# Reading a binding site on an ESAT-6-like protein

Let's begin with a tryptophan. It sits on a helix of our target, an ESAT-6-like protein from Mycobacteriales, and two helices of a 94-residue minibinder meet over its broad indole ring.

Here is the target: MTSEFEFDLEHIDQVTARARGFKEFFAEHLDQLESTVQGLMQSGQWTGAAAAAYAEEHRVWVAAAREVLEGLARMEEAGRTAHESYSEATDVNLRMTGG

And here is the starting binder: DRRRVRRLARAGERLADRVEEAVRTESAREPSRGERRAERWGAELGLQSLLLTDAFAELLRREVPPEDADESDREIVDRLRRRLAAFREFVARV

Predicted complex (target, then binder):
Amino acid sequence: MTSEFEFDLEHIDQVTARARGFKEFFAEHLDQLESTVQGLMQSGQWTGAAAAAYAEEHRVWVAAAREVLEGLARMEEAGRTAHESYSEATDVNLRMTGG
Amino acid sequence: DRRRVRRLARAGERLADRVEEAVRTESAREPSRGERRAERWGAELGLQSLLLTDAFAELLRREVPPEDADESDREIVDRLRRRLAAFREFVARV
Repeated sequence: MTSEFEFDLEHIDQVTARARGFKEFFAEHLDQLESTVQGLMQSGQWTGAAAAAYAEEHRVWVAAAREVLEGLARMEEAGRTAHESYSEATDVNLRMTGG
Repeated sequence: DRRRVRRLARAGERLADRVEEAVRTESAREPSRGERRAERWGAELGLQSLLLTDAFAELLRREVPPEDADESDREIVDRLRRRLAAFREFVARV
């Protein structure tokens, strides 16, 4: 009855679920970001130096992000990385104020 | 993997630096309404990229054993947070 590790068992389950959820969340947002960038580039609405700079660096950043996702998949096998805790950190209103 | 996180962090910071530089250059030429809108989109997308980068780096720092968690990992996260805060203020001005 007096088990000081009852929360440890629950904690382990939470960590495992967090890892899976965060990986899926990050991959989905990365895909959404890529789609948004592609759409803006093709629409002709996003031109100029800022757009060109983002597009060039975006490819490098995406490649690096995908490598990290592969590393996270290995950590997910270890059952340690959280899935839910950080969805809130990316709840930025990403909607652009367009015309 | 710490090396992958370092590469991601550098790429995120470079992206933010390049976007900010491009916007600063265009602002010196008094951009049109359409150009300002494009600058806003670049800034907002850059911010989203940095937010994801910071969240991922922080998660790895917290969840990875201290085996390779040293001052360089903490420095990477701290630098990202400083860059994120500065870039967020930049986006607010765009």

That tryptophan is the target's Trp61. To one side lie Tyr54 and a loop carrying Trp46; to the other, Phe22 and Phe26. The binder's first helix also passes the target's acidic Glu56, Glu57 and Glu67.

Every structure here is computed, as is every verdict on whether binding rises, falls or holds; nothing is measured. Each design is made from the best so far, which we'll call the reference, and compared with it.

## 1. L45V and T53I

On the binder's second helix, Leu45 rests against the target's Leu33, Trp46 and Tyr54, while Thr53 hydrogen-bonds to Trp61. With L45V and T53I, computed binding goes down sharply. No reliable pose emerges. Valine may be too short or isoleucine too bulky, but we can't separate their effects.

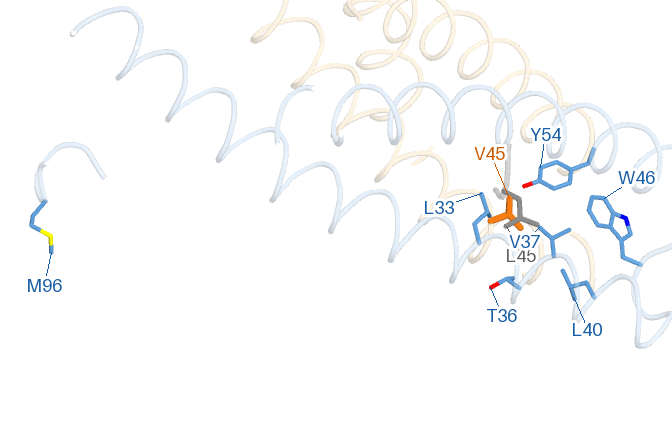
L45V near Leu33, Trp46 and Tyr54, with the old side chain gray, the new one orange and target residues blue. Only one of the repeated predictions is pictured each time, with dashes for its possible hydrogen bonds; the text counts only contacts that most of the models share.

## 2. V19A and S49E

Both binder positions meet the target's Tyr54: Val19 by packing from the first helix, Ser49 by a hydrogen bond from the second. The serine also touches target Trp61. Computed binding goes down with this pair, and the binder's placement becomes uncertain. Lost packing or a charge buried among aromatic rings could be responsible.

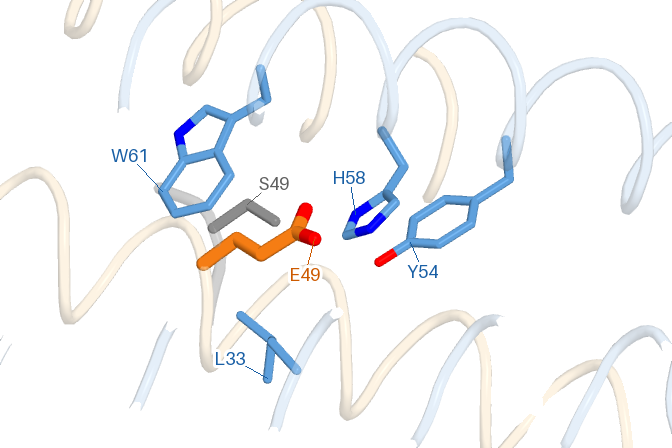
S49E among the target's Leu33, Tyr54, His58 and Trp61.

## 3. S49P

Now binder Ser49 alone becomes proline, giving up the hydroxyl that reaches target Tyr54. Computed binding stays about level, and we keep the starting reference. Proline contacts the target's Leu33 and Trp61, while the hydrogen bonds from binder positions 49 and 53 disappear. Perhaps those bonds contribute little, or the new packing compensates.

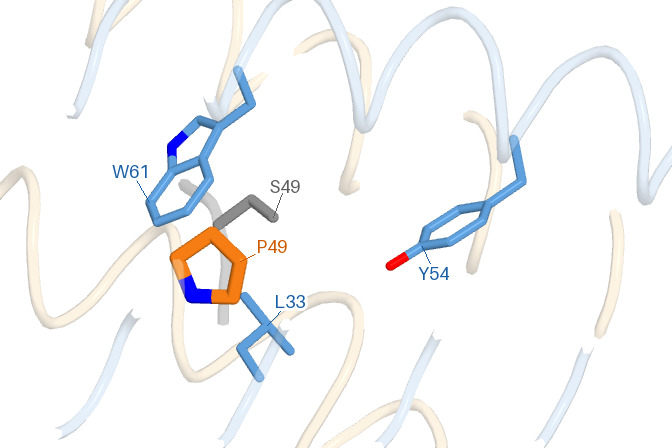
S49P beside the target's Leu33, Tyr54 and Trp61.

## 4. E44D and F56A

On the binder's second helix, Glu44 has no lasting target contact, whereas Phe56 lies among the target's Phe22, Phe26, Val68 and Leu72. Shorten both, and computed binding goes up substantially. This becomes our reference.

Asp44 still has no steady partner, and Ala56 retains only target Phe22. The large ring may have crowded the interface, though neither mutation is tested alone.

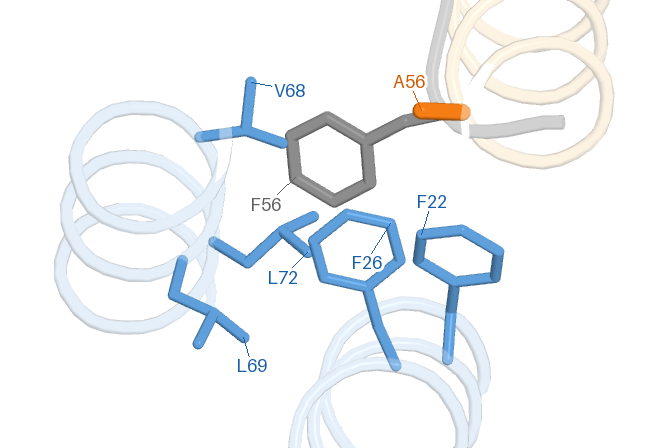
F56A with the target's Phe22, Phe26, Val68 and Leu72.

## 5. R7E

Arg7, on the binder's first helix, forms a salt bridge with target Glu67. Reversing its charge sends computed binding down. The new glutamate only grazes target Ala64, and binder Arg4 picks up a bridge to Glu67. Placing one acid near another probably costs more than that rearrangement recovers.

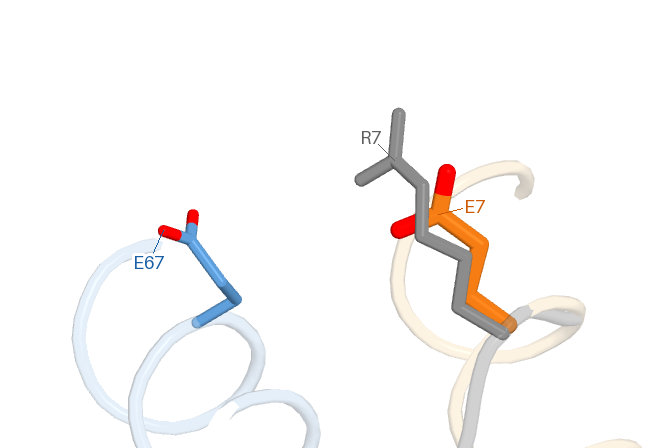
R7E and the target's Glu67.

## 6. A55P

Binder Ala55 sits against target Phe22. With proline there, computed binding drops steeply, and the complex has no dependable pose. Proline lacks the backbone hydrogen that a helix normally uses, so it may distort the second helix here, even though position 49 accepts it.

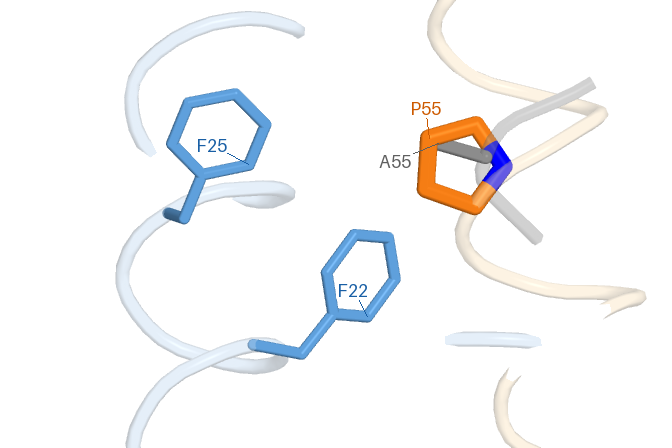
A55P next to the target's Phe22 and Phe25.

## 7. L45Q and E63L

In this reference, binder Leu45 contacts the target's Leu33, Val37, Trp46 and Tyr54, and binder Glu63 pairs with target Arg18. Together, the mutations take computed binding far down.

The glutamine meets target Leu33, Thr36 and Val37 but leaves both aromatic rings. Leu63 trades the salt bridge for target Val15 and Met75, and the binder's own Arg18 loses its bridges too. Any of these losses could matter.

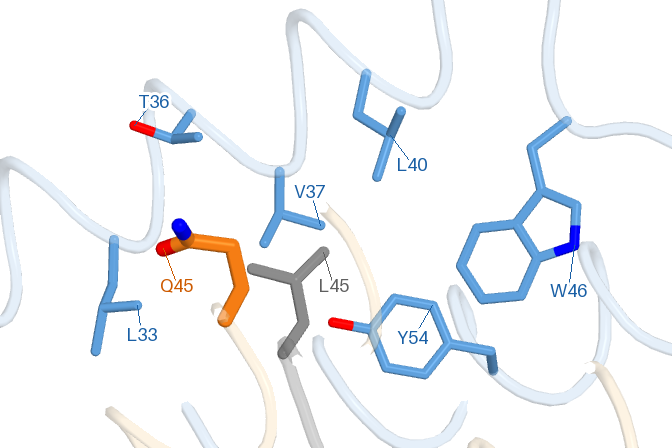
L45Q amid the target's Leu33, Thr36, Val37, Trp46 and Tyr54.

## 8. A11G and L45E

Binder Ala11 touches target Trp61 from the first helix, and Leu45 occupies the hydrophobic patch we just saw. When they become glycine and glutamate, computed binding falls a long way. There is no trustworthy pose to inspect, but glycine may loosen the helix, and burying a carboxylate is usually costly.

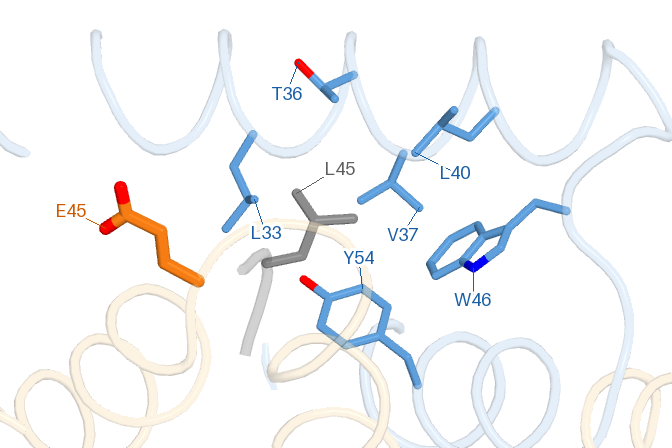
L45E laid onto the earlier design's pose, near the target's Leu33, Val37, Trp46 and Tyr54.

## 9. R14Y

Arg14, on the binder's first helix, lies along target Glu57 and forms a salt bridge with it. Substitute tyrosine, and computed binding goes down. The ring still touches Glu57, which suggests that the missing positive charge makes the difference.

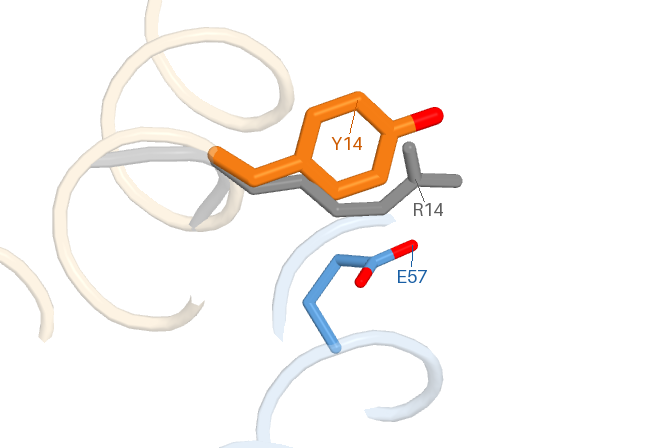
R14Y beside the target's Glu57.

## 10. R4Q and E26I

These mutations lie at opposite ends of the binder's first helix. Arg4 contacts the target's Glu67, Val68 and Gly71, hydrogen-bonding to the Glu67 backbone; Glu26 touches target Ala49 and bonds to its backbone. Computed binding goes down heavily, with no convincing pose. Either end may have lost its hold.

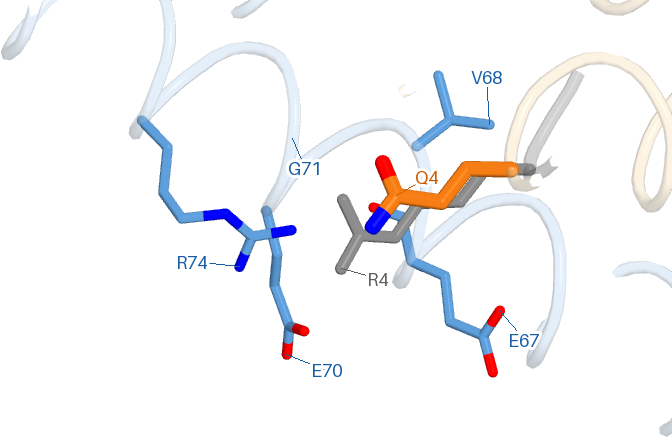
R4Q near the target's Glu67, Val68, Glu70, Gly71 and Arg74.

## 11. R18W

The binder's Arg18 bridges to the target's Glu56 and Glu57 from the first helix. Tryptophan in its place brings a large fall in computed binding. The indole lies against target Ala53 and Glu57, and binder Ser49 loses its hydrogen bond to target Tyr54. A bulky neutral ring seems a poor substitute for a cation beside these acids.

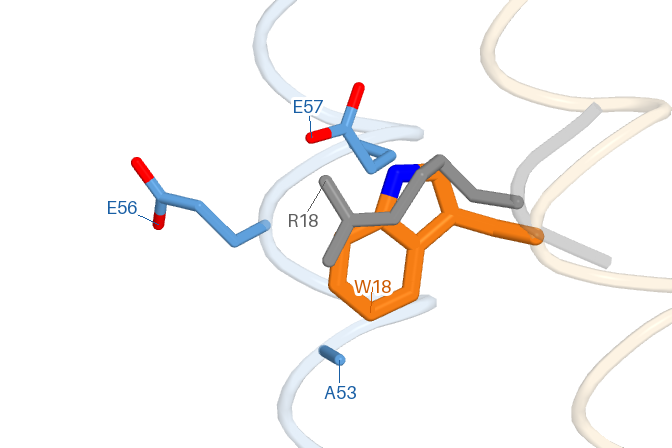
R18W with the target's Ala53, Glu56 and Glu57.

## 12. E39L

Glu39, on the binder's second helix, only brushes target Ala50. Change it to leucine, and computed binding goes up, so E39L carries forward into the reference.

Leucine makes the same faint contact, and binder Glu26 loses its hydrogen bond to the target's Ala49 backbone. The contacts don't explain this gain.

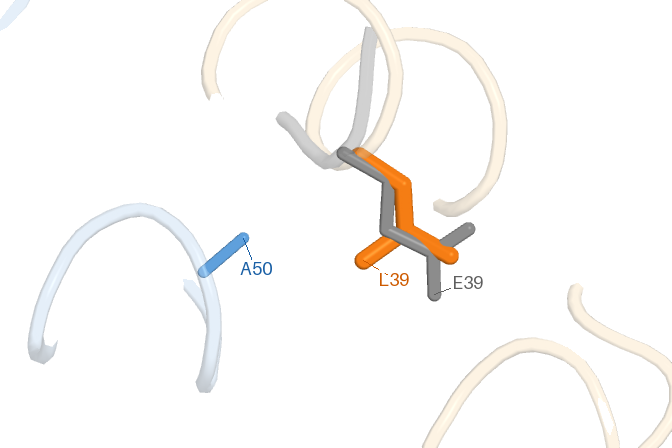
E39L near the target's Ala50.

## 13. E26L

Binder Glu26 still rests on target Ala49. With E26L, computed binding goes down markedly. The pose shifts, the leucine just skims target Trp46, and binder Ala22 leaves target Ala49 and Ala50. Glutamate may help position this end of the helix even without its hydrogen bond.

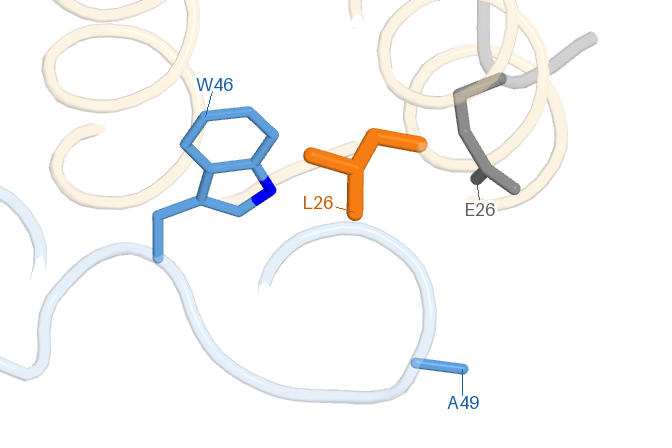
E26L by the target's Trp46 and Ala49.

## 14. G42L

Gly42, on the binder's second helix, makes glancing contact with the target's Trp46, Ala50 and Tyr54. Give it a leucine side chain, and computed binding plunges. Leucine does pack against Trp46 and Tyr54, but binder Ala22 and Glu26 both lose target Ala49. The added bulk probably wedges the neighboring helix away.

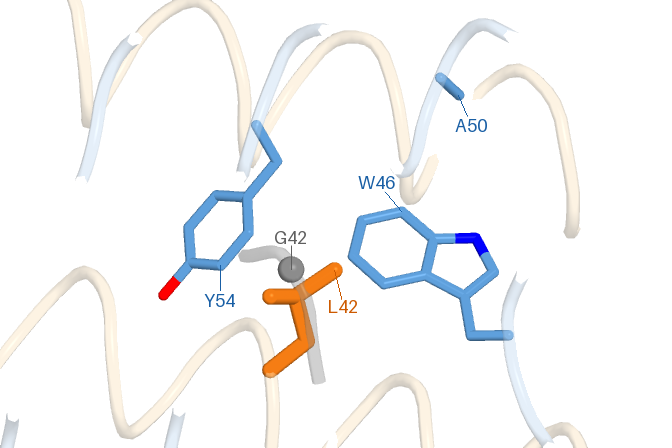
G42L among the target's Trp46, Ala50 and Tyr54.

## 15. A11I and L15R

Binder Ala11 and Leu15 both touch the central Trp61, and the leucine also reaches target Tyr54 and Glu57. For this design, computed binding is far lower.

Isoleucine contacts target Val60 and Trp61. Arginine keeps both aromatic partners and hydrogen-bonds to target His58, while binder Ala56 loses target Phe22. Extra bulk or a partly buried charge may disturb the fit.

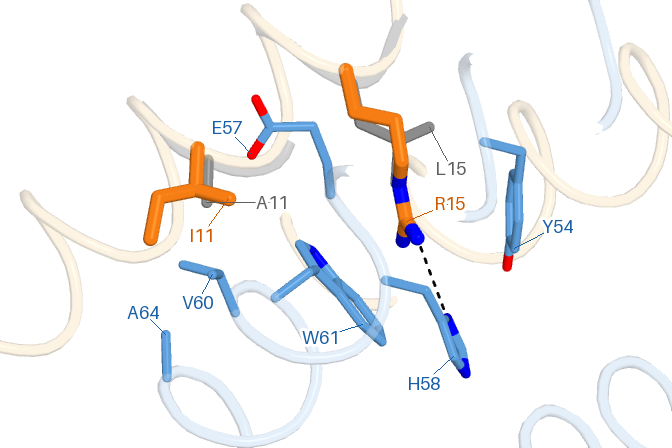
L15R and A11I around the target's Tyr54, His58, Val60 and Trp61.

## 16. G42A

We return to binder Gly42, lightly touching target Trp46, Ala50 and Tyr54, and make it alanine. Computed binding is essentially unchanged, so the reference keeps glycine.

Alanine contacts both rings, and its backbone hydrogen-bonds to Tyr54. Elsewhere contacts are exchanged, with binder Arg18 losing its bridge to target Glu57 but gaining packing. There seems to be room for a methyl group, though not for leucine.

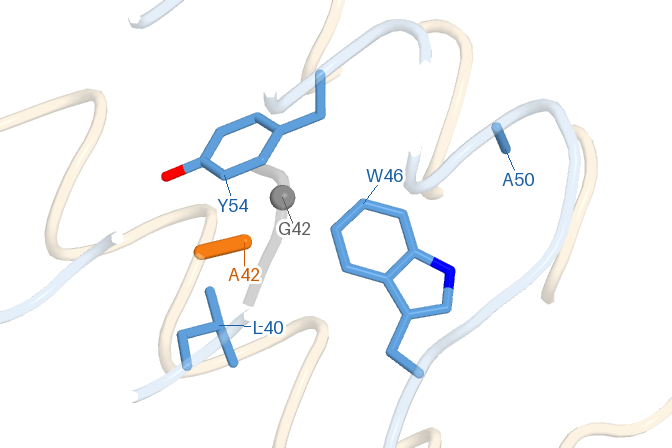
G42A with the target's Leu40, Trp46, Ala50 and Tyr54.

## 17. L45Q and S49A

Binder Leu45 now lies against the target's Val37, Trp46 and Tyr54, while Ser49 bonds to Tyr54 and touches Trp61. This pair of mutations moves computed binding down.

Glutamine again leaves the aromatics for target Leu33, Thr36 and Val37, and alanine keeps only Trp61. Since S49P gives up the same hydrogen bond without a penalty, L45Q is the likelier cause, though it isn't isolated.

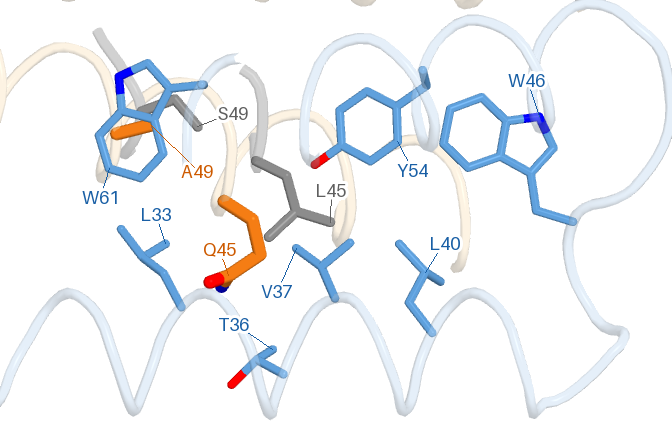
L45Q and S49A near the target's Leu33, Val37, Trp46, Tyr54 and Trp61.

## 18. D1L and L59F

Asp1, at the binder's tip, scarcely reaches target Gly71 and Met75. Leu59, on the second helix, contacts target Phe22. With both mutations, computed binding goes up, and the design becomes the reference.

Leu1 settles against the target's Gly71 and Leu72, and Phe59 spreads across its Arg18, Ala19, Phe22, Leu72 and Met75. Binder Arg4 also gains a salt bridge to target Glu70. Fuller coverage of this largely nonpolar patch plausibly helps, but the credit belongs to the pair.

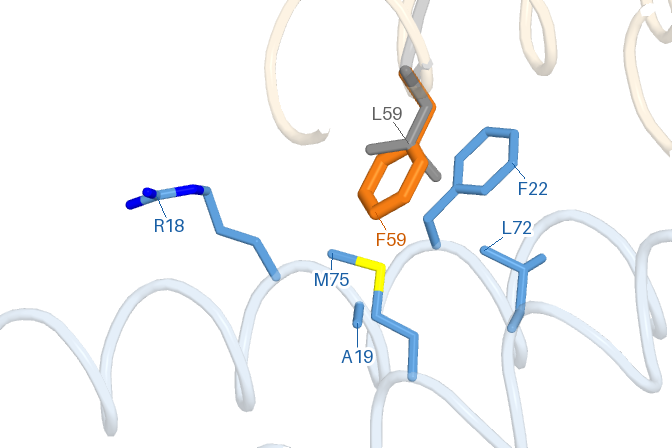
L59F among the target's Arg18, Ala19, Phe22, Leu72 and Met75.

## What this target wants

That reference is the best design overall. It carries D1L, E39L, E44D, F56A and L59F, its interface is confidently predicted, and its computed binding is far above that of the start.

Its sequence is: LRRRVRRLARAGERLADRVEEAVRTESAREPSRGERRALRWGADLGLQSLLLTDAAAEFLRREVPPEDADESDREIVDRLRRRLAAFREFVARV

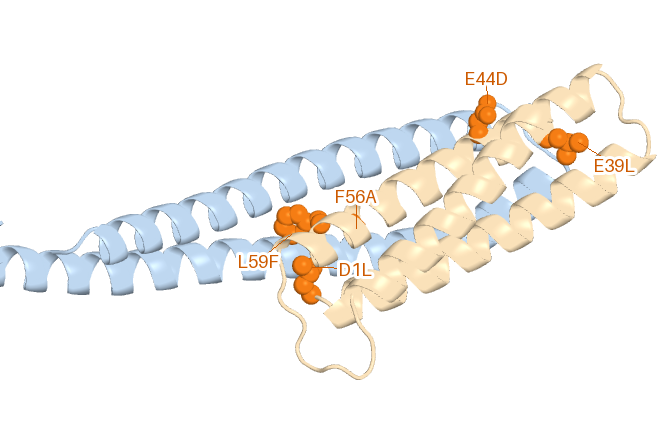
The final complex, with the target pale blue, the binder pale orange and side chains that differ from the start as orange spheres.

At the center, the predictions favor a close nonpolar fit, with binder Leu8, Ala11, Leu15 and Leu52 around target Trp61, and Trp41 and Leu45 against target Trp46. Every design that replaces Leu45 fares worse, although each carries a second mutation.

Along the first helix, they favor arginines facing the target's glutamates. Single replacements at binder positions 7, 14 and 18 all lower computed binding, as does exchanging Glu26 for leucine. At binder position 39, however, leucine is preferred to glutamate, for reasons the contacts don't reveal.

Size depends on location. The predictions favor glycine or alanine at binder position 42, a small Ala56 together with Asp44, and larger hydrophobic groups, Leu1 together with Phe59, near target Leu72. They argue against proline at 55, bulk at 42, polar residues at 45, and aromatic rings in place of the arginines that meet the target's acidic edge.